# Side-chain swaps in a minibinder against a Gilvibacter STAS/SEC14 protein

The target was a STAS/SEC14 domain-containing protein from Gilvibacter, possibly a single domain of it. Its site comprised two mostly helical stretches, one rich in basic residues and the other largely hydrophobic.

Target sequence: MYFKESNYANQAIETLELPYATFYFLDNIIISEIAQGVTYSLEKAYPMIEMAKQIYGTDAEVGYISNRVHQYAVKPRDWMRFFKDNSCVKAVGLVSYTPVGLTNILFEKVFIPTSTKRFSSLDHAIAWTRSRIDPNPRLQQLIG

Starting 71-residue minibinder: MDLVELLGLTDDEKRAFYRAYRDYRAKFRANGGRLDLDELDALVERFKAALGGDERRADNAVAVAAILAKQ

Backbone model:
Amino acid sequence: MYFKESNYANQAIETLELPYATFYFLDNIIISEIAQGVTYSLEKAYPMIEMAKQIYGTDAEVGYISNRVHQYAVKPRDWMRFFKDNSCVKAVGLVSYTPVGLTNILFEKVFIPTSTKRFSSLDHAIAWTRSRIDPNPRLQQLIG
Amino acid sequence: MDLVELLGLTDDEKRAFYRAYRDYRAKFRANGGRLDLDELDALVERFKAALGGDERRADNAVAVAAILAKQ
């Protein structure tokens, strides 16, 4: 299911649309939808990382959800490289809809040095991720 | 499920996989199933050498080794 079809679609406070991905920013949760056939790398994550710093600040605990509505490639070790400078991510939800996607997630979880869970439902991933992180005081002031 | 079968290894590659796994299993267990990035890079290079230079297959082999070490 695409994020815009989810029960949480009205909760995005910002959207970053790039040629290779769309990122939705909720209350301390980032949801990615990577385009079909992309080789996703740490460098491709930089625009999302910079926007997250602007929205949440540098001290916030953040959740990240990869909503894999399309097939794309990621190097599993790039997760470790990502976390070297982004330890503010305290929970990772990986949502897959295909058997191949399930296998890829099994391998990727090994390289993710924080609380990580696989889901077949985006709404369940959002609920779980939200339960793992504290609300951001800066963001609570902005959204009311 | 047989996690090693998911790697699609030849018989020679399986032997190399289990040799490398045996050498690193204690380190996986001592670190709570985690390795730092330098240790991961070294292990990936070892599996890569055993798997015909294929980095993606090597990353997957490291993942399977880490899962097995937790069992």
């Amino acid at each position: 299911m695409y994020f815009k079809e989810s029960n949480y679609a009205n909760q995005a406070i910002e959207t970053l649309e790039l040629p290779y991905a769309t990122f939705y920013f909720l209350d301390n949760i980032i949801i990615s939808e990577i385009a079909q056939g992309v080789t996703y790398s740490l460098e491709k994550a930089y625009p999302m990382i910079e926007m997250a710093k602007q929205i949440y600040g540098t001290d916030a605990e953040v959740g990240y959800i990869s909503n894999r509505v399309h097939q794309y490639a990621v190097k599993p070790r790039d997760w470790m490289r990502f976390f070297k400078d982004n330890s503010c991510v305290k929970a990772v939800g990986l949502v897959s809809y295909t058997p191949v996607g399930l296998t890829n997630i099994l391998f990727e979880k090994v390289f993710i040095p924080t609380s990580t869970k696989r889901f077949s439902s985006l709404d369940h991933a959002i609920a779980w991720t939200r339960s793992r992180i504290d609300p951001n005081p800066r963001l609570q002031q902005l959204i009311g | 499920m047989d996690l090693v079968e998911l790697l699609g290894l030849t018989d020679d590659e399986k032997r190399a996989f289990y040799r490398a796994y045996r050498d690193y299993r204690a380190k996986f267990r001592a670190n709570g199933g985690r390795l730092d990035l330098d240790e991961l890079d070294a292990l990936v290079e070892r599996f890569k050498a055993a798997l015909g230079g294929d980095e993606r297959r090597a990353d997957n082999a490291v993942a399977v080794a880490a899962i097995l070490a937790k069992q």

All structures and binding outcomes were computed, and none was checked by experiment. Each variant was built on and compared with the current lead, the best design up to that point.

## The helical scaffold and its contact face

The binder swap Leu7Glu lowered predicted affinity. Leu7, in helix 1, had no steady target contact, and the variant could not be placed reliably, so contacts did not explain the loss.

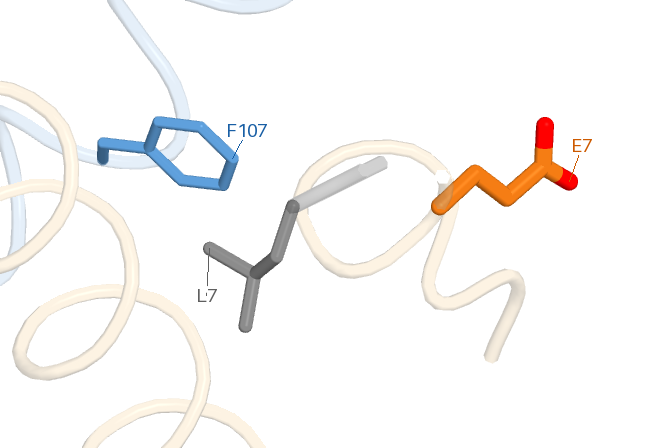
Leu7Glu overlaid on the earlier pose near target Phe107, with the old side chain gray, the new one orange and target residues blue. The close-ups each come from a single predicted structure, whose polar contacts are dashed; the text goes by what most predictions agree on, which may be fewer bonds.

Asp41Gln, Glu55Tyr and Ala63Phe together underperformed in silico. Binder Asp41 had formed salt bridges with target Arg77 and Arg81, and Glu55 with Lys75 and Arg77, while Ala63 lay against target Phe107 and Val110. No dependable pose emerged, perhaps because of lost charge pairing or crowding at position 63.

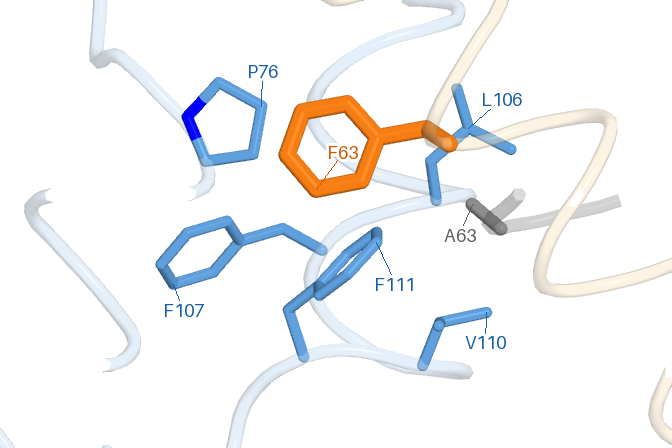
Ala63Phe beside target Pro76, Phe107, Val110 and Phe111.

With Asp11Pro, Ala20Leu and Leu35Asp, predicted affinity rose sharply, and this variant became the current lead. In the binder's loop, Asp35 rested against target Met80, which Leu35 had only grazed. Helix 4 gained contacts with target Lys75, Val110 and Phe111, although binder Glu55 lost its bridge to Arg77 and Val62 its packing against Phe111. Positions 11 and 20, in helix 2, made no steady target contact and may have acted through the fold; no swap could be credited alone.

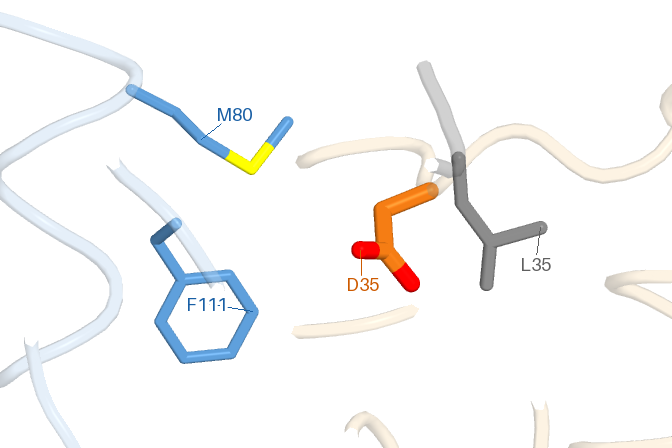
Leu35Asp near target Met80 and Phe111.

Predicted binding was much weaker with Leu37Met, Leu40Phe and Ala63Gly. The helix 3 leucines had both contacted target Met80, and Ala63 had met target Pro76 and Phe107. The complex was uncertain; altered packing or a helix loosened by glycine could have been responsible.

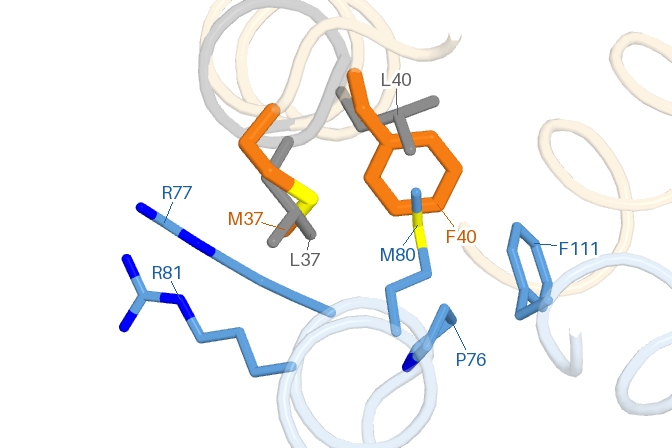
Leu40Phe and Leu37Met among target Arg77, Met80, Arg81 and Phe111.

Ala63Ser alone raised predicted affinity and was carried forward. This helix 4 residue gave up packing against target Pro76 but stayed against Phe107 and added a hydrogen bond to its backbone. Serine probably suited the spot by supplying a hydroxyl with little extra bulk.

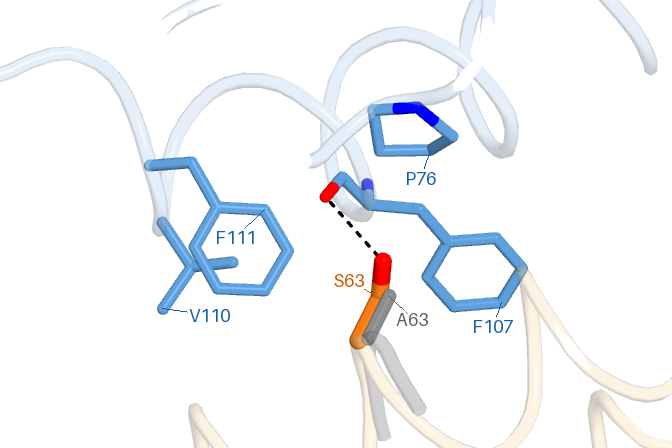
Ala63Ser with target Pro76, Phe107, Val110 and Phe111.

The variant combining Asp35Leu, Glu39Ala and Val44Phe outperformed the current lead in silico and replaced it. The restored Leu35 contacted target Phe111 as well as Met80, Phe44 lay against target Arg77 as valine had, and position 39 stayed off the interface. Added hydrophobic surface may have outweighed the packing lost by binder Leu40 on Arg77 and Lys70 on Val110, though the swaps were not separated.

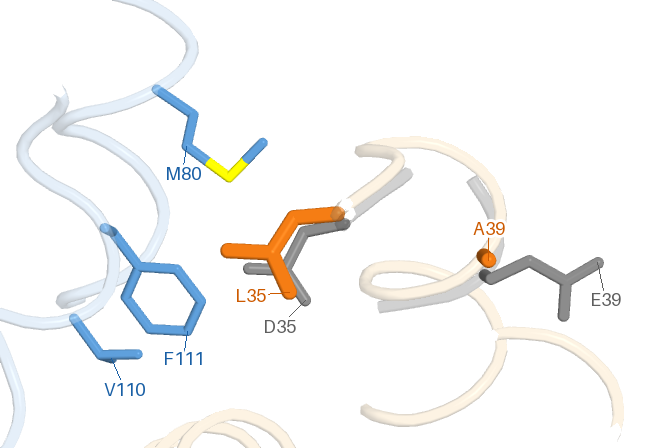
Asp35Leu and Glu39Ala, shown with target Met80, Val110 and Phe111.

## The basic patch and its surroundings

Leu37Phe, Glu55Gln and Val62Ala lowered predicted affinity steeply. Binder Leu37 had sat against target Met80 and Arg81, whereas Glu55 and Val62 only brushed the target. Without a reliable pose, the cause remained open: the ring may have fitted poorly, or alanine may have undermined the binder's own packing.

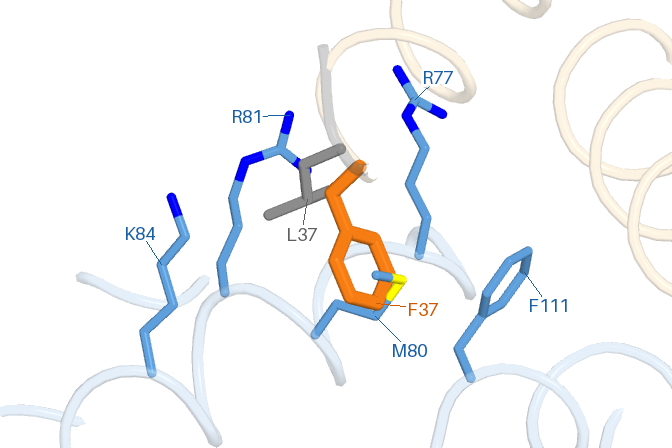
Leu37Phe overlaid on the earlier pose near target Arg77, Met80 and Arg81.

Predicted affinity was essentially unchanged by Leu3Ser, Leu37Tyr and Glu55Gln, which were not kept. Tyr37 retained leucine's contacts, reached target Arg77 and hydrogen-bonded to Asp78. Losses may have offset these gains: binder Asp41 no longer bridged to Arg81, Asp59 left Lys75, and the faint contacts of positions 3 and 55 vanished.

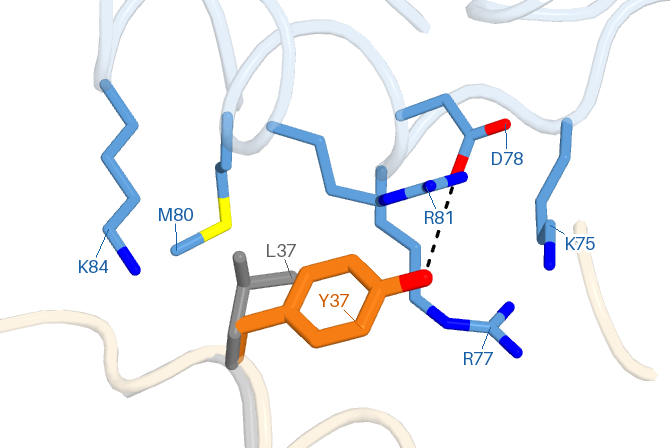
Leu37Tyr beside target Arg77, Asp78, Met80 and Arg81.

Leu37Ile, Asp59Tyr and Ala66Leu made predicted binding much weaker. Binder Asp59 had paired with target Arg77 while lying against Lys75 and Pro76, and Ala66 had fitted against target Val110 and Phe111. No convincing complex formed, plausibly because a salt bridge was removed and both helix 4 positions grew bulkier.

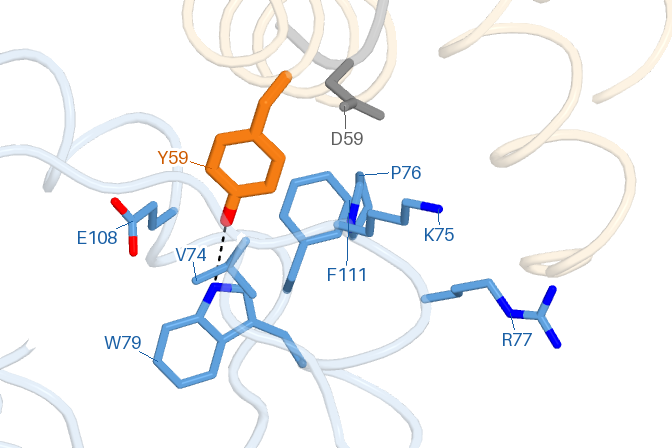
Asp59Tyr among target Lys75, Pro76, Arg77 and Phe111.

After Leu6Val, Glu55Met and Ala66Lys, predicted affinity was far lower. Binder Leu6 had contacted target Phe107, and Glu55 had only skimmed Lys75. The new pose was doubtful, but valine may have fallen short of the ring, and lysine would have brought length and charge to Ala66's hydrophobic surroundings.

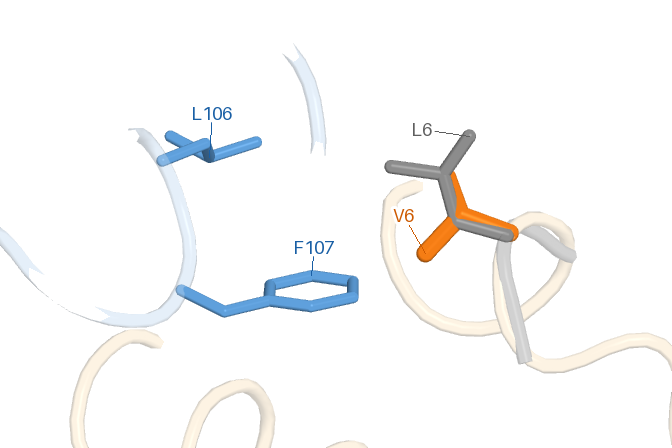
Leu6Val overlaid on the earlier pose near target Leu106 and Phe107.

The variant with Leu3Val, Leu6Gln and Leu37Pro underperformed heavily in silico. Both helix 1 positions kept their contacts, although polar glutamine now faced target Phe107. Pro37 held target Met80 but lost Arg81, as did binder Asp41, suggesting that proline had disturbed this part of helix 3.

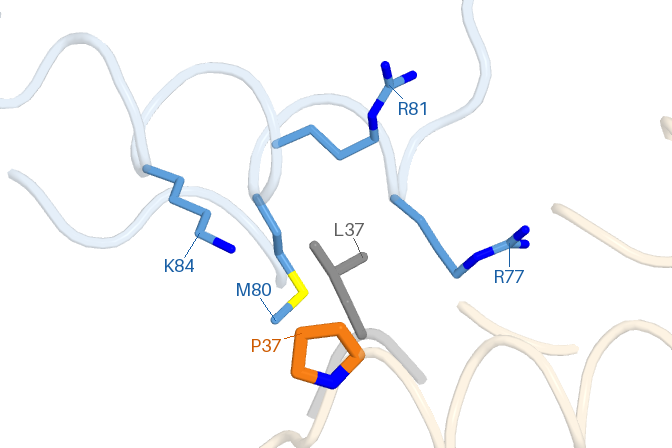
Leu37Pro with target Arg77, Met80, Arg81 and Lys84.

On its own, Leu37Ile left predicted affinity about level, and the current lead stood. Isoleucine preserved packing against target Met80 and Arg81 and also reached Arg77. This tolerance pointed to Asp59Tyr, Ala66Leu or both as the likely problem in the earlier variant containing Ile37.

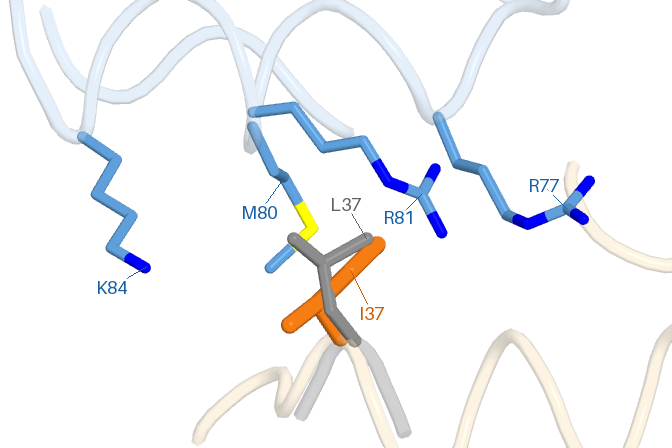
Leu37Ile with target Arg77, Met80, Arg81 and Lys84.

Asp41Glu, Phe44Glu and Ala66Tyr brought a large fall in predicted affinity. Binder Asp41 had bridged to target Arg77 and Arg81, with Phe44 lying along Arg77. The variant had no trustworthy placement despite its extra negative charge; altered bridge geometry, lost aromatic packing or tyrosine crowding target Val110 and Phe111 could each have contributed.

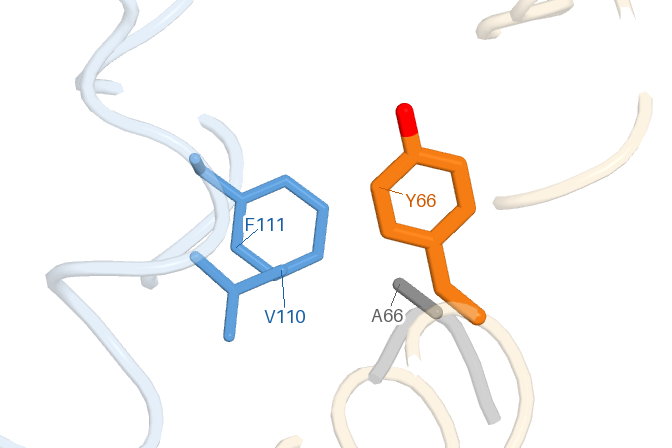
Ala66Tyr facing target Val110 and Phe111.

## Helix 4 and the hydrophobic patch

Predicted binding was far weaker with Ser63Asp. The hydrogen bond to the backbone of target Phe107 disappeared, and aspartate lay against Pro76 and Phe111 instead. Binder Leu6 and Asn60 also lost Phe107. A carboxylate cannot donate a hydrogen bond as serine does, and its charge was probably costly among nonpolar neighbours.

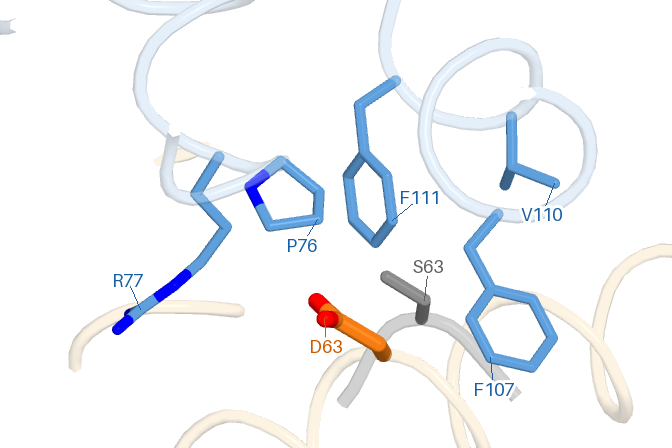
Ser63Asp among target Pro76, Phe107, Val110 and Phe111.

Leu40Ile, Ile67Val and Lys70Ile cut predicted affinity substantially. Ile40 added target Arg77 to its contacts and Ile70 settled against Val110, but the shorter Val67 lost Leu106. Binder Leu35 also parted from Met80, and Asp59 from Pro76, suggesting that side-chain shape mattered more than added hydrophobicity.

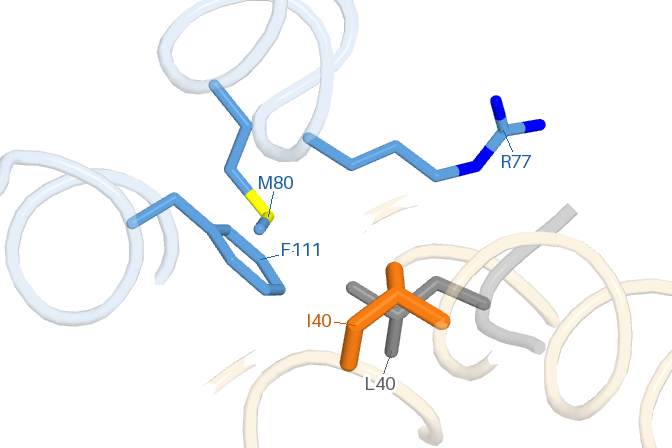
Leu40Ile beside target Arg77, Met80 and Phe111.

## Helix 3 and the preceding loop

With Asp41Tyr alone, predicted affinity was much lower. Tyrosine lay against target Arg77 but could not reproduce the salt bridges to Arg77 and Arg81, and binder Asp59 lost contact with Lys75. Charge pairing appeared to be worth more here than aromatic packing.

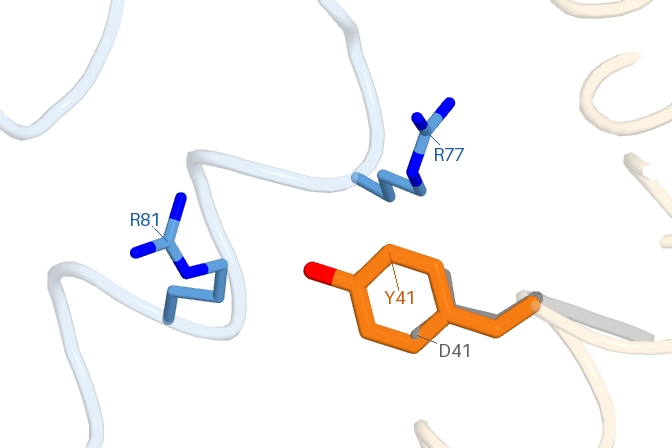
Asp41Tyr facing target Arg77 and Arg81.

Leu35Tyr underperformed the current lead in silico. The loop residue kept target Met80 but exchanged Phe111 for Val110, while binder Val62 gained packing against Arg77. Leucine may have fitted the surface formed by Met80 and Phe111 better than the larger, more polar ring.

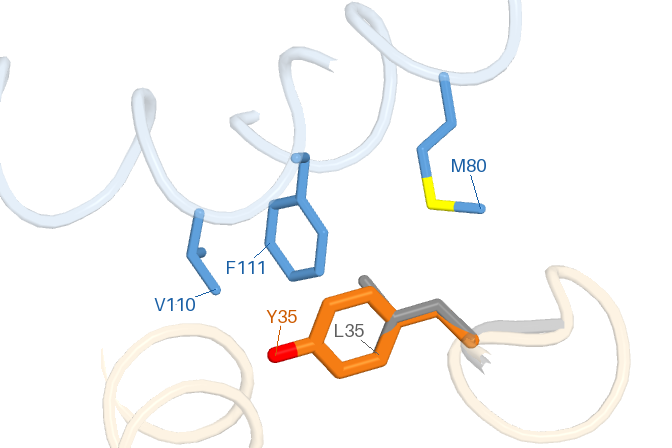
Leu35Tyr near target Met80, Val110 and Phe111.

Predicted affinity fell sharply with Leu37Trp, Asp41Gln and Phe44Asp. The original residues had together engaged target Arg77, Met80 and Arg81, and the variant could not be positioned with confidence. Neutralizing position 41 was a plausible cause, although tryptophan's bulk and the loss of Phe44 could not be excluded.

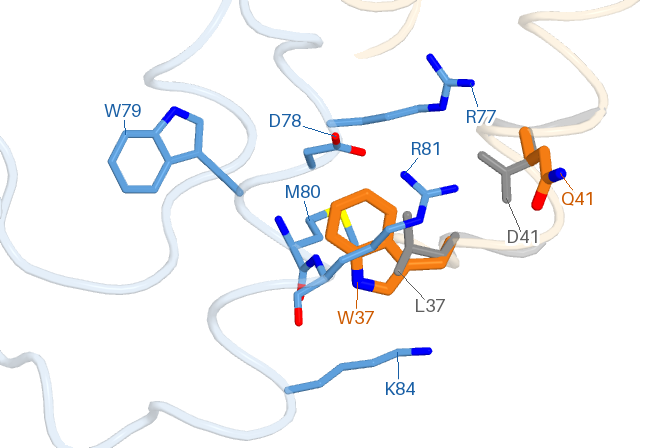
Leu37Trp and Asp41Gln overlaid on the earlier pose near target Arg77, Met80 and Arg81.

## The whole interface

The best design was the variant that introduced Asp35Leu, Glu39Ala and Val44Phe. It differed from the start by Asp11Pro, Ala20Leu, Glu39Ala, Val44Phe and Ala63Ser, with a confidently modelled interface and much stronger predicted binding.

Final sequence: MDLVELLGLTPDEKRAFYRLYRDYRAKFRANGGRLDLDALDALFERFKAALGGDERRADNAVSVAAILAKQ

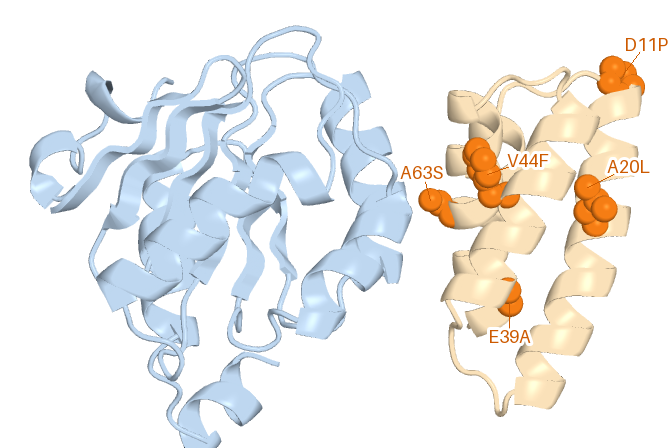
The final complex, with the target pale blue, the binder pale orange and side chains differing from the start as orange spheres.

At the target's basic patch, the predictions favored aspartates at binder positions 41 and 59, both pairing with Arg77 and the former also with Arg81; only Asp41 was tested alone. Around target Met80, they favored leucines at 35, 37 and 40, with Phe44 nearby against Arg77. Position 37 also accepted isoleucine and, in one combination, tyrosine.

Along the hydrophobic stretch from target Leu106 to Phe111, the favored binder carried Leu6, Val64 and Ile67, a compact alanine at 66 and a small hydrogen-bonding serine at 63. Single swaps argued against aspartate at 63 and tyrosine at 35 or 41. Combined swaps suggested, less certainly, avoiding proline at 37, acids at 44, loss of charge at 59, bulk at 63 or 66, and shorter side chains at 6 or 67.